A nanobody against the FAD assembly factor SdhE

A methionine, with its long, flexible, sulfur-bearing side chain, sits where a helix gives way to a loop in the FAD assembly factor SdhE from Alphaproteobacteria. This protein was the target for a series of nanobody variants. Every structure and outcome described here was computed, and no binding was measured.

Target sequence: MDQETRKKLHYRAWHRGTREADMMVGGFFDTYSSNWDADQITWFERLLMEQDVDIMGWAMGTINVPSSFEGDMMNLFKRLDFIKLVDELQNISKD

Starting nanobody: QVQLVESGGGLVQAGGSLRLSCAASGFTSSIYKMAWFRRAPGKEREFVAAIELSDGSAYYADSVKGRFTISRDHAKNTVSLQMNSLRPEDTAVYYCAAYVFLLRGDRGFSLRAYWGQGTRVTVSA

The predicted pose of the binder on its target:
Amino acid sequence: MDQETRKKLHYRAWHRGTREADMMVGGFFDTYSSNWDADQITWFERLLMEQDVDIMGWAMGTINVPSSFEGDMMNLFKRLDFIKLVDELQNISKD
Amino acid sequence: QVQLVESGGGLVQAGGSLRLSCAASGFTSSIYKMAWFRRAPGKEREFVAAIELSDGSAYYADSVKGRFTISRDHAKNTVSLQMNSLRPEDTAVYYCAAYVFLLRGDRGFSLRAYWGQGTRVTVSA
């Protein structure tokens, strides 16, 4: 992946509009994108065009994945092994 | 309150089998996905398998495909990991994880991963 494309995708992945979507989409990009081929880059560019509620629902398994996104990249995304633990139980219980 | 309890770890010879179980309790929000991770001595935690609780769709690391099976048990929020054809490199502490959406006031949600204390699996040559 060339430097200009990486910068564009990194920006789009980390500027979704909520912390949760940023961490999910941006975290996936940061963890796995280093050796993506052209097909994998195209898949991710298509993902970035979708609504965050759909993207997150696909990753969590609460919304069915469209056939156009099925495959190894979506299966990798659904592993959620790039989600960093945040100690927010105390913050949530305060709410 | 919130608790994940792994069981079924132990010592087994290479080529043998073990079945791990994980039961999640104390959750007020729905668990959407459960997973197994493992940590070998001196290594980082690695993904093993995950299952969607809604429909049973399962996902595996390449290193365990065809040997390990994750499944939902009849008991609510309980999953098992059947480990067959075990190898010495499968030796690790195995951790169960549960993924939950938590609503946050007037915007969005938080994704949380809750972890158990782990169960040790040792595979001797």
């Amino acid at each position: 992946m060339d430097q200009e494309t990486r910068k564009k995708l990194h920006y789009r992945a980390w500027h979704r509009g909520t912390r949760e979507a940023d961490m999910m989409v941006g975290g996936f990009f940061d963890t796995y994108s280093s050796n993506w081929d052209a097909d994998q880059i195209t898949w991710f560019e298509r993902l970035l065009m979708e609504q965050d509620v759909d993207i997150m629902g696909w990753a969590m398994g609460t919304i069915n994945v469209p056939s156009s996104f099925e495959g190894d990249m979506m299966n990798l995304f659904k592993r959620l092994d790039f989600i960093k633990l945040v100690d927010e139980l105390q913050n949530i219980s305060k709410d | 309150q919130v608790q994940l309890v792994e069981s079924g770890g132990g010592l087994v010879q290479a080529g043998g089998s073990l079945r791990l179980s994980c039961a999640a309790s104390g959750f007020t929000s729905s668990i959407y996905k459960m997973a197994w991770f493992r940590r070998a001595p001196g290594k980082e935690r690695e993904f093993v398998a995950a299952i969607e609780l809604s429909d049973g769709s399962a996902y595996y690391a390449d290193s365990v495909k065809g040997r390990f099976t994750i499944s939902r048990d009849h008991a609510k929020n309980t999953v098992s990991l059947q480990m067959n054809s075990l190898r010495p490199e499968d030796t690790a502490v195995y951790y169960c994880a549960a993924y939950v959406f938590l609503l946050r006031g007037d915007r969005g949600f938080s994704l949380r991963a809750y972890w158990g204390q782990g169960t040790r699996v040792t595979v001797s040559a």

Residues are numbered sequentially along each chain, without an antibody numbering scheme. All substitutions were made in the nanobody.

The first variant introduced F109S and A113V into the CDR3 loop. The starting design had no reliable placement on SdhE, so neither old residue had assignable contacts. The modelled interface improved, and the variant became the running best. Ser109 lightly touched target Glu20 and Met56, and Val113 grazed target Ile83. Such faint contacts did not explain the gain.

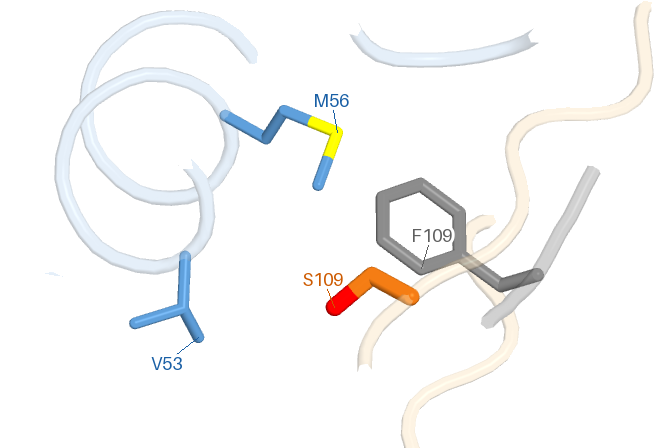
F109S beside target Val53 and Met56, with the old side chain gray, the new one orange and target residues blue. Throughout, dashed lines are the polar contacts of just the one model drawn; only those that persist from model to model count as bonds in the text.

Next came E52Y, F101L, S110A and L111Q. Glu52 in CDR2 had formed a salt bridge with target Lys78. In CDR3, Phe101 had rested on target Met56 and Met60, Ser110 had hydrogen-bonded to target Glu20, and Leu111 had lain against target Met24, Met60 and Ile83. The predicted loss was large, and no dependable pose remained. A charge pair and several other contacts had been altered together, so the cause could not be singled out.

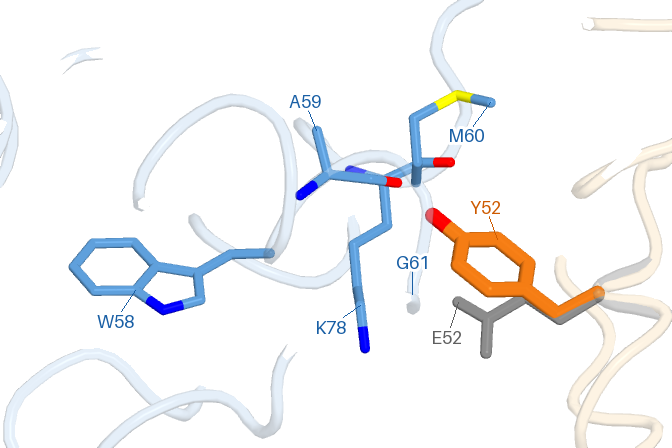
E52Y laid onto the earlier pose, near target Met60, Gly61 and Lys78.

L111D and V113Y replaced the leucine lying against target Met24, Met60 and Ile83 and the valine that grazed Ile83. The modelled interface deteriorated sharply, leaving the nanobody's position uncertain. A likely reason was the cost of stripping water from a charged aspartate among nonpolar side chains, although the bulkier tyrosine may have contributed.

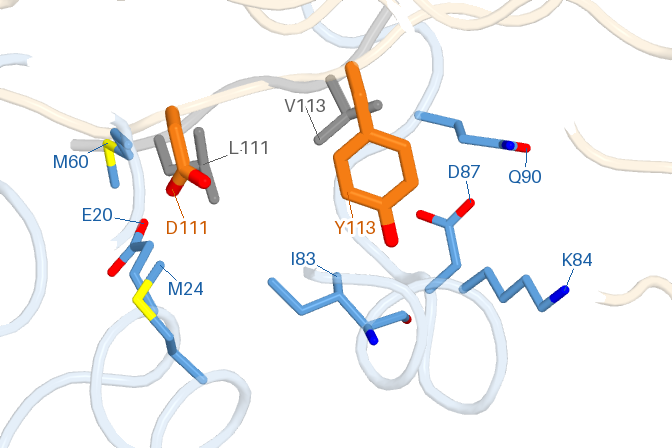
L111D and V113Y with target Met24, Met60, Ile83 and Asp87.

Another variant combined K33T, E52D, Y99N and S110P. Lys33 in CDR1 and Tyr99 in CDR3 had both leaned on target Met60 and Leu80, hydrogen-bonding to the target backbone at Lys78 and Leu80 respectively. Glu52 had paired with target Lys78, and Ser110 with target Glu20. By the model, this variant was far less likely to bind, and it had no trustworthy placement. The shorter side chains may have fallen short of their partners, while proline lacked serine's hydroxyl.

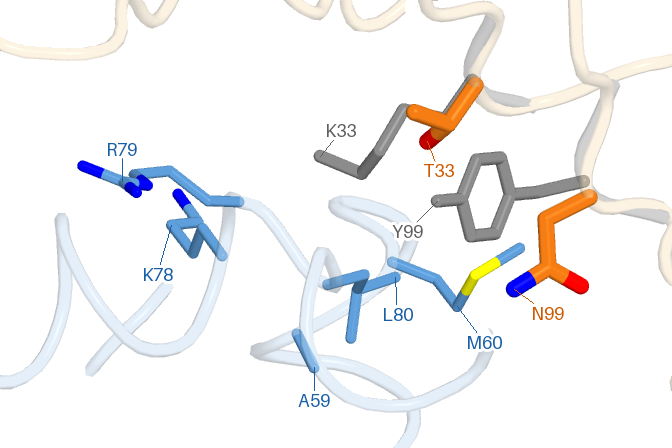
K33T and Y99N laid onto the earlier pose, with target Met60, Lys78 and Leu80.

K33G and V113L changed the lysine that spanned target Met60, Lys78 and Leu80, along with the valine near target Ile83. The modelled interaction got weaker, and the pose became uncertain. Since Val113 had touched so little, loss of the lysine side chain was the more plausible cause.

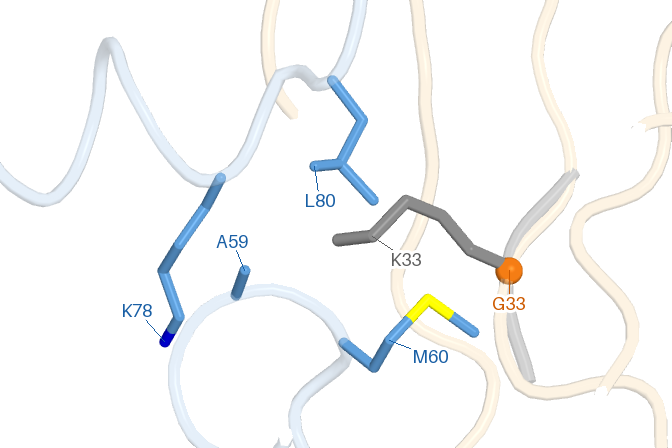
K33G laid onto the earlier pose, with target Ala59, Met60, Lys78 and Leu80.

E52W, Y99F, V100W and F101V altered the salt-bridge partner of target Lys78 and three consecutive residues beside target Met60, of which Val100 touched it only lightly. A large predicted loss followed, with no settled binding mode. Tryptophan could not supply a negative charge, and phenylalanine lacked the hydroxyl that probably bonded to the backbone of target Leu80. Crowding at position 100 was also possible.

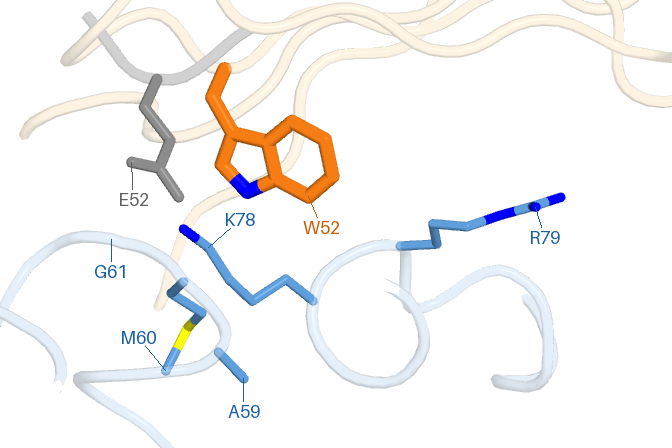
E52W with target Met60, Gly61, Lys78 and Arg79.

Two tyrosines were exchanged in Y59L and Y99L. Tyr59 in CDR2 had lain along target Asn75 and Lys78, and Tyr99 against target Met60 and Leu80. The modelled interaction got much weaker, and new contacts could not be assigned. Leucine is hydrophobic but has neither a flat ring nor a hydroxyl, which suggested that nonpolar character alone was insufficient at one or both positions.

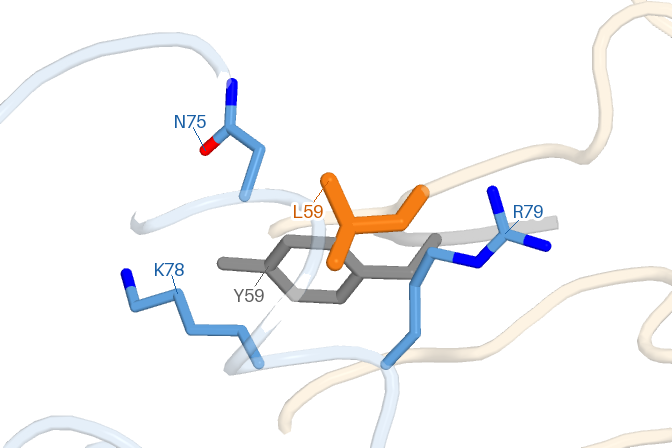
Y59L with target Asn75, Lys78 and Arg79.

Y32N and V100T replaced a CDR1 tyrosine that rested on target Met60 and Thr62 and a valine that brushed Met60. The result was a predicted gain, and both substitutions were carried forward. The nanobody shifted, with Asn32 still against target Met60 and Thr100 making no consistent contact. A smaller residue at position 32 may have allowed better seating, but the two effects were not separated.

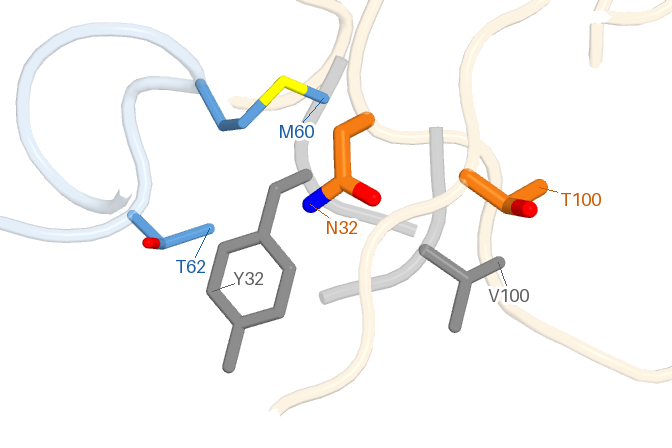
Y32N and V100T with target Met60 and Thr62.

A50G and V113I were made on this new running best, in which Ala50 of CDR2 grazed target Arg79 and Val113 lay against target Leu85. The modelled interface was about as good as before, and neither substitution was kept. Gly50 made no steady contact, Ile113 stayed on target Leu85, and in a shifted pose Leu111 lost its contact with target Glu20. Both edited positions appeared to tolerate small changes in size.

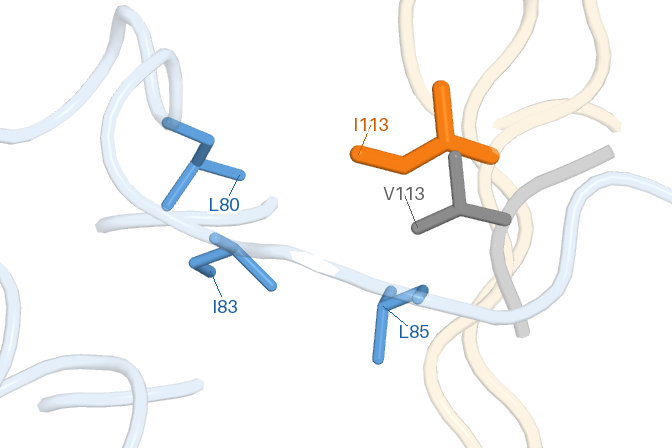
V113I with target Leu80, Ile83 and Leu85.

The following variant carried K33V, Y59P, G108K and R112W. Lys33 had hydrogen-bonded to the target backbone at Ala59 and Lys78, and Tyr59 had met target Asn75 and Lys78. Gly108 and Arg112 in CDR3 had no regular partners. The modelled interface deteriorated greatly, and no reliable pose emerged. Valine could not reproduce lysine's side-chain hydrogen bonds, and proline may have distorted the CDR2 backbone.

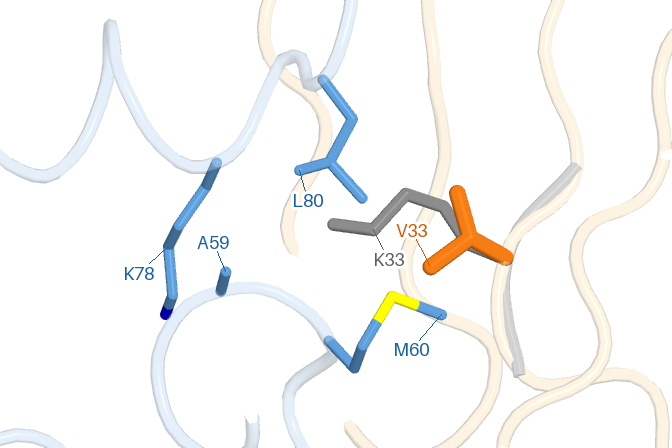
K33V laid onto the earlier pose, with target Ala59, Met60, Lys78 and Leu80.

F101L, R104D, S109L and S110R all fell in CDR3. Phe101 had covered target Met56 and Met60, while Arg104 had no steady contact. Both serines had grazed target Glu20, and Ser109 also target Met56. This variant was more likely to bind, by the model, and became the running best. Leu101 retained both methionines, Leu109 settled against target Val53 and Met56, and Tyr99 regained contact with target Met60. Asp104 had no steady partner, and Arg110 only brushed target Glu20. Fuller nonpolar coverage of the helix was a plausible explanation, though no substitution was tested alone.

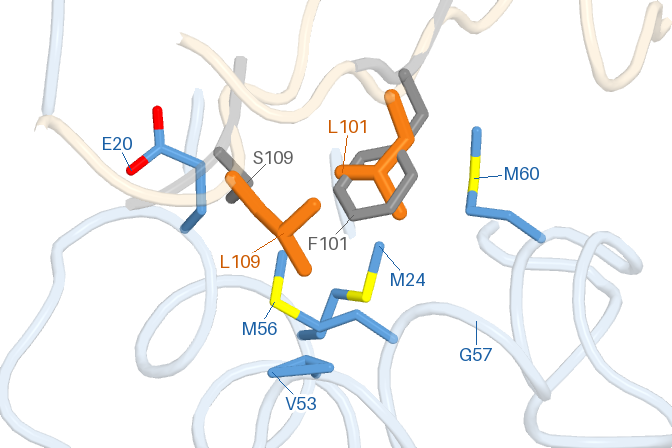
F101L and S109L with target Val53, Met56, Gly57 and Met60.

N32Y and L111W enlarged the asparagine beside target Met60 and the leucine among target Glu20, Met24, Met60 and Ile83. The modelled interaction got weaker. Trp111 kept those partners and added target Met23 and a hydrogen bond to the Glu20 backbone. However, the pose moved, Tyr32 met target Thr62 in place of Met60, and Leu101 traded target Met56 for Thr62. The added bulk may have won local contacts at the expense of the overall fit.

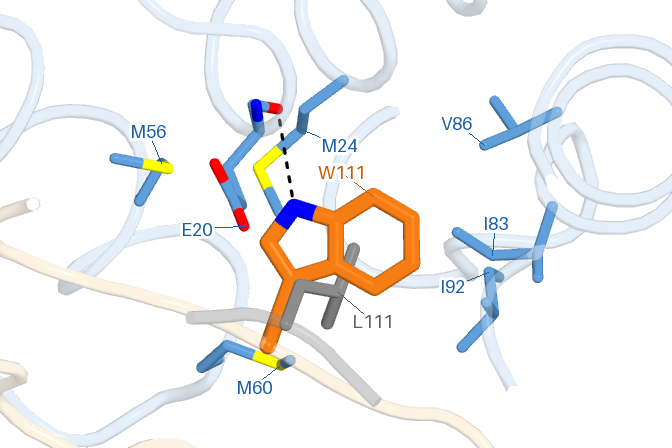
L111W with target Glu20, Met24, Met60 and Ile83.

E52Y, S54Y, R110K and L111Q were then made together. Glu52 had paired with target Lys78, Ser54 in CDR2 had grazed target Gly61, Arg110 had brushed target Glu20, and Leu111 had occupied the patch around target Met24, Met60 and Ile83. The predicted loss was severe, with no credible placement. E52Y and L111Q had also appeared together in an earlier large loss, which cast suspicion on removing the charge pair, making position 111 polar, or both.

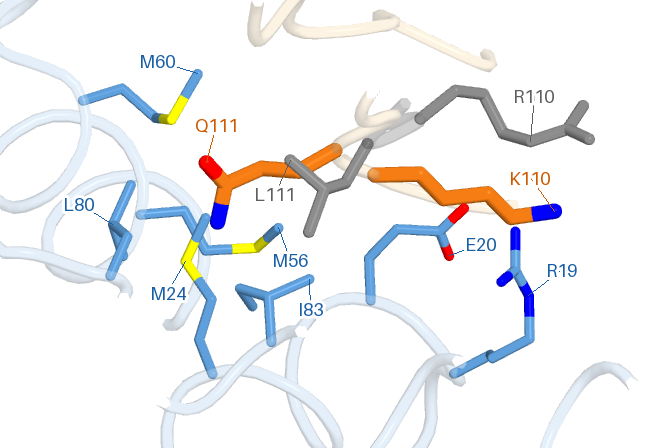
L111Q and R110K laid onto the earlier pose, with target Glu20, Met24, Met60 and Ile83.

R112K and V113W replaced an arginine with no steady partner and a valine that now lightly touched target Ile83 and Asp87. By the model, binding became less likely. Trp113 pressed against target Ile83 and made a backbone hydrogen bond to target Gln90, but the nanobody moved and Tyr99 lost its bond to the backbone of target Leu80. A large ring at the edge may have displaced a more useful interaction.

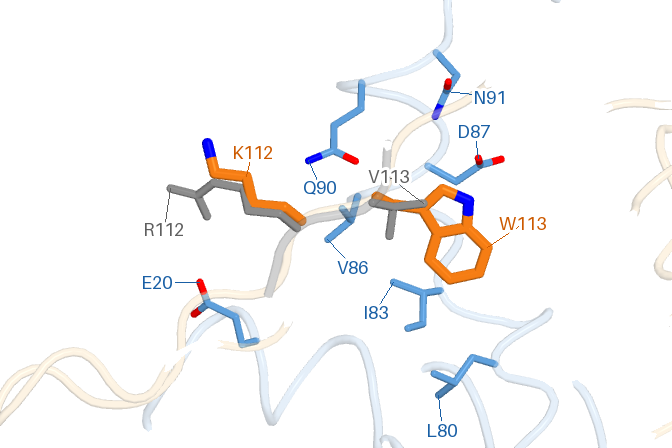
V113W and R112K with target Leu80, Ile83, Asp87 and Gln90.

In the variant with N32K, T100R, L101V and L109A, the first two old residues had touched target Met60, Thr100 only faintly. The two leucines had together covered target Val53, Met56 and Met60. The modelled interface deteriorated. In a shifted pose, Lys32 reached target Met60 and Thr62, and Arg100 had no steady partner. Val101 kept only target Met60, Ala109 merely grazed target Glu20 and Met56, and Leu111 lost target Met24. Thinner hydrophobic packing probably contributed.

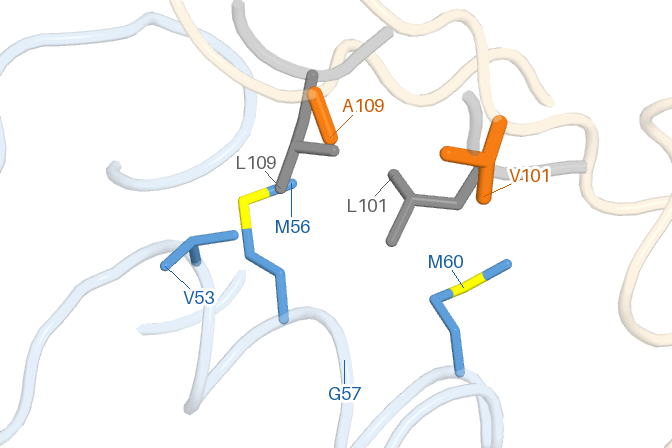
L101V and L109A with target Val53, Met56, Gly57 and Met60.

S54R and Y59Q changed CDR2, where Ser54 had grazed target Gly61 and Tyr59 had lain along target Asn75 and Lys78. The modelled interaction got stronger, and the pair joined the running best. Arg54 hydrogen-bonded to target Asn64 and the backbone of target Gly61, while Gln59 preserved the tyrosine's contacts. Asn32 also gained target Thr62, and Glu52 gained target Gly61. Arginine's reach and hydrogen-bond donors seemed well suited to this target loop, although glutamine may have shared the credit.

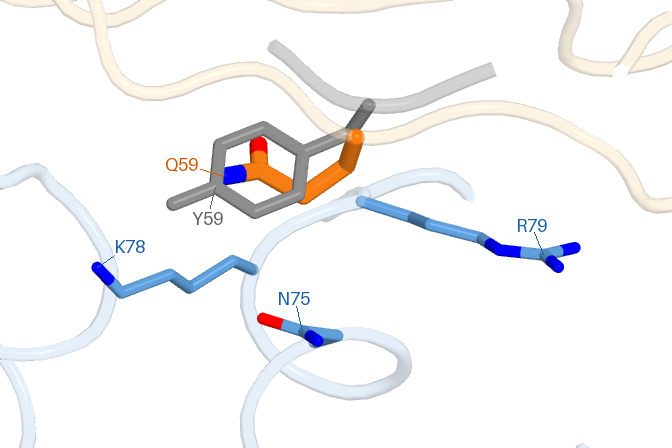
Y59Q with target Asn75, Lys78 and Arg79.

L103I and G105D altered two CDR3 residues that had no consistent contact with SdhE. The predicted likelihood of binding was essentially unchanged, and the running best was retained. Neither new residue engaged the target, which probably explained the tolerance, though Leu109 lost its contact with target Val53.

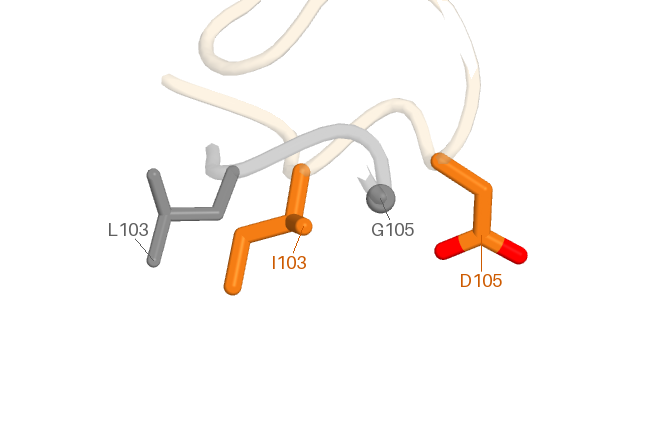
L103I and G105D, with no target residue close enough to be drawn.

R54S and L103I combined the same isoleucine with removal of the arginine bonded to target Gly61 and Asn64. A predicted loss resulted. Ser54 still bonded to the backbone of target Gly61 but not to Asn64. Lys33 also lost its bond to the backbone of target Ala59, and Gln59 left target Asn75. Because L103I had been tolerated in the preceding variant, removal of the arginine was the likelier cause.

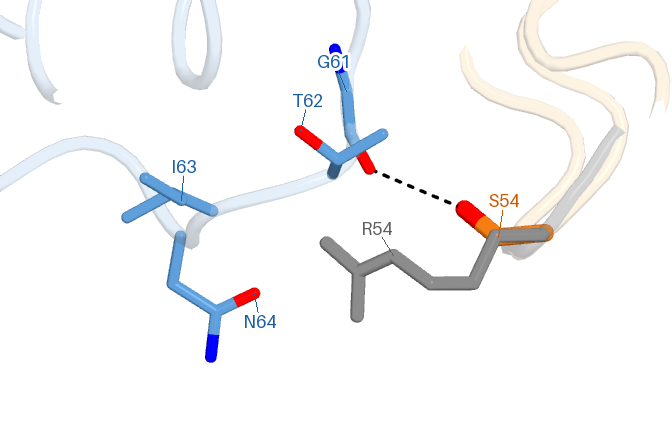
R54S with target Gly61, Thr62, Ile63 and Asn64.

The best design overall was the one that had gained S54R and Y59Q. It differed from the start by Y32N, S54R, Y59Q, V100T, F101L, F109L, S110R and A113V. By the model, it was far more likely to bind than the starting nanobody, although its interface was predicted with only moderate confidence.

Final nanobody: QVQLVESGGGLVQAGGSLRLSCAASGFTSSINKMAWFRRAPGKEREFVAAIELRDGSAQYADSVKGRFTISRDHAKNTVSLQMNSLRPEDTAVYYCAAYTLLLDGDRGLRLRVYWGQGTRVTVSA

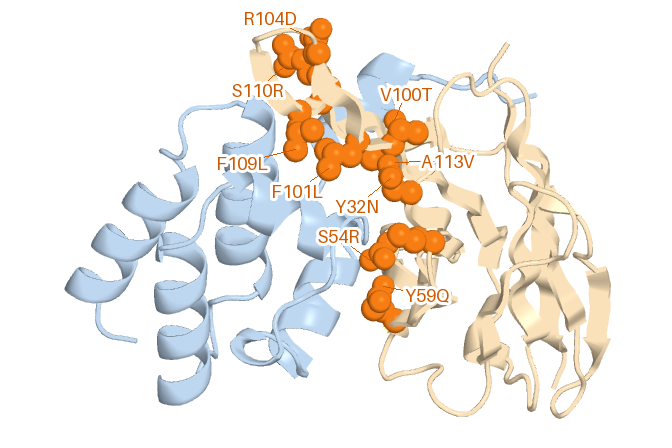
The whole final complex, with the target pale blue, the nanobody pale orange and side chains that differ from the start as orange spheres.

The predictions favored a hydrophobic center around target Met60, covered by medium-sized aliphatic side chains. In the final model, Leu101 lay on target Met56 and Met60, Leu109 on target Val53 and Met56, and Leu111 on target Glu20, Met60 and Ile83. Beside them, the favored residues combined packing with hydrogen bonds to the target backbone, as Lys33 did at target Ala59 and Lys78, and Tyr99 at target Leu80.

Around this center, the predictions favored polar side chains long enough to reach their partners. Glu52 paired with target Lys78, Arg54 bonded to target Gly61 and Asn64, Gln59 lay along target Asn75 and Lys78, and Arg110 ended in a salt bridge with target Glu20. The nanobody's framework residues Phe37, Arg45, Phe47, Tyr60 and Trp115 together engaged target Arg79, Asp81 and Asp87, but were never varied.

Since substitutions always came in groups, the preferences of single positions remained inferences. On that basis, the predictions favored keeping Lys33, Glu52, Arg54, Tyr99 and the three leucines, with compact residues at positions 32 and 113. They disfavored shortening those anchoring side chains, putting a charged or polar residue at 111, or placing tryptophan at 111 or 113, even where it added contacts.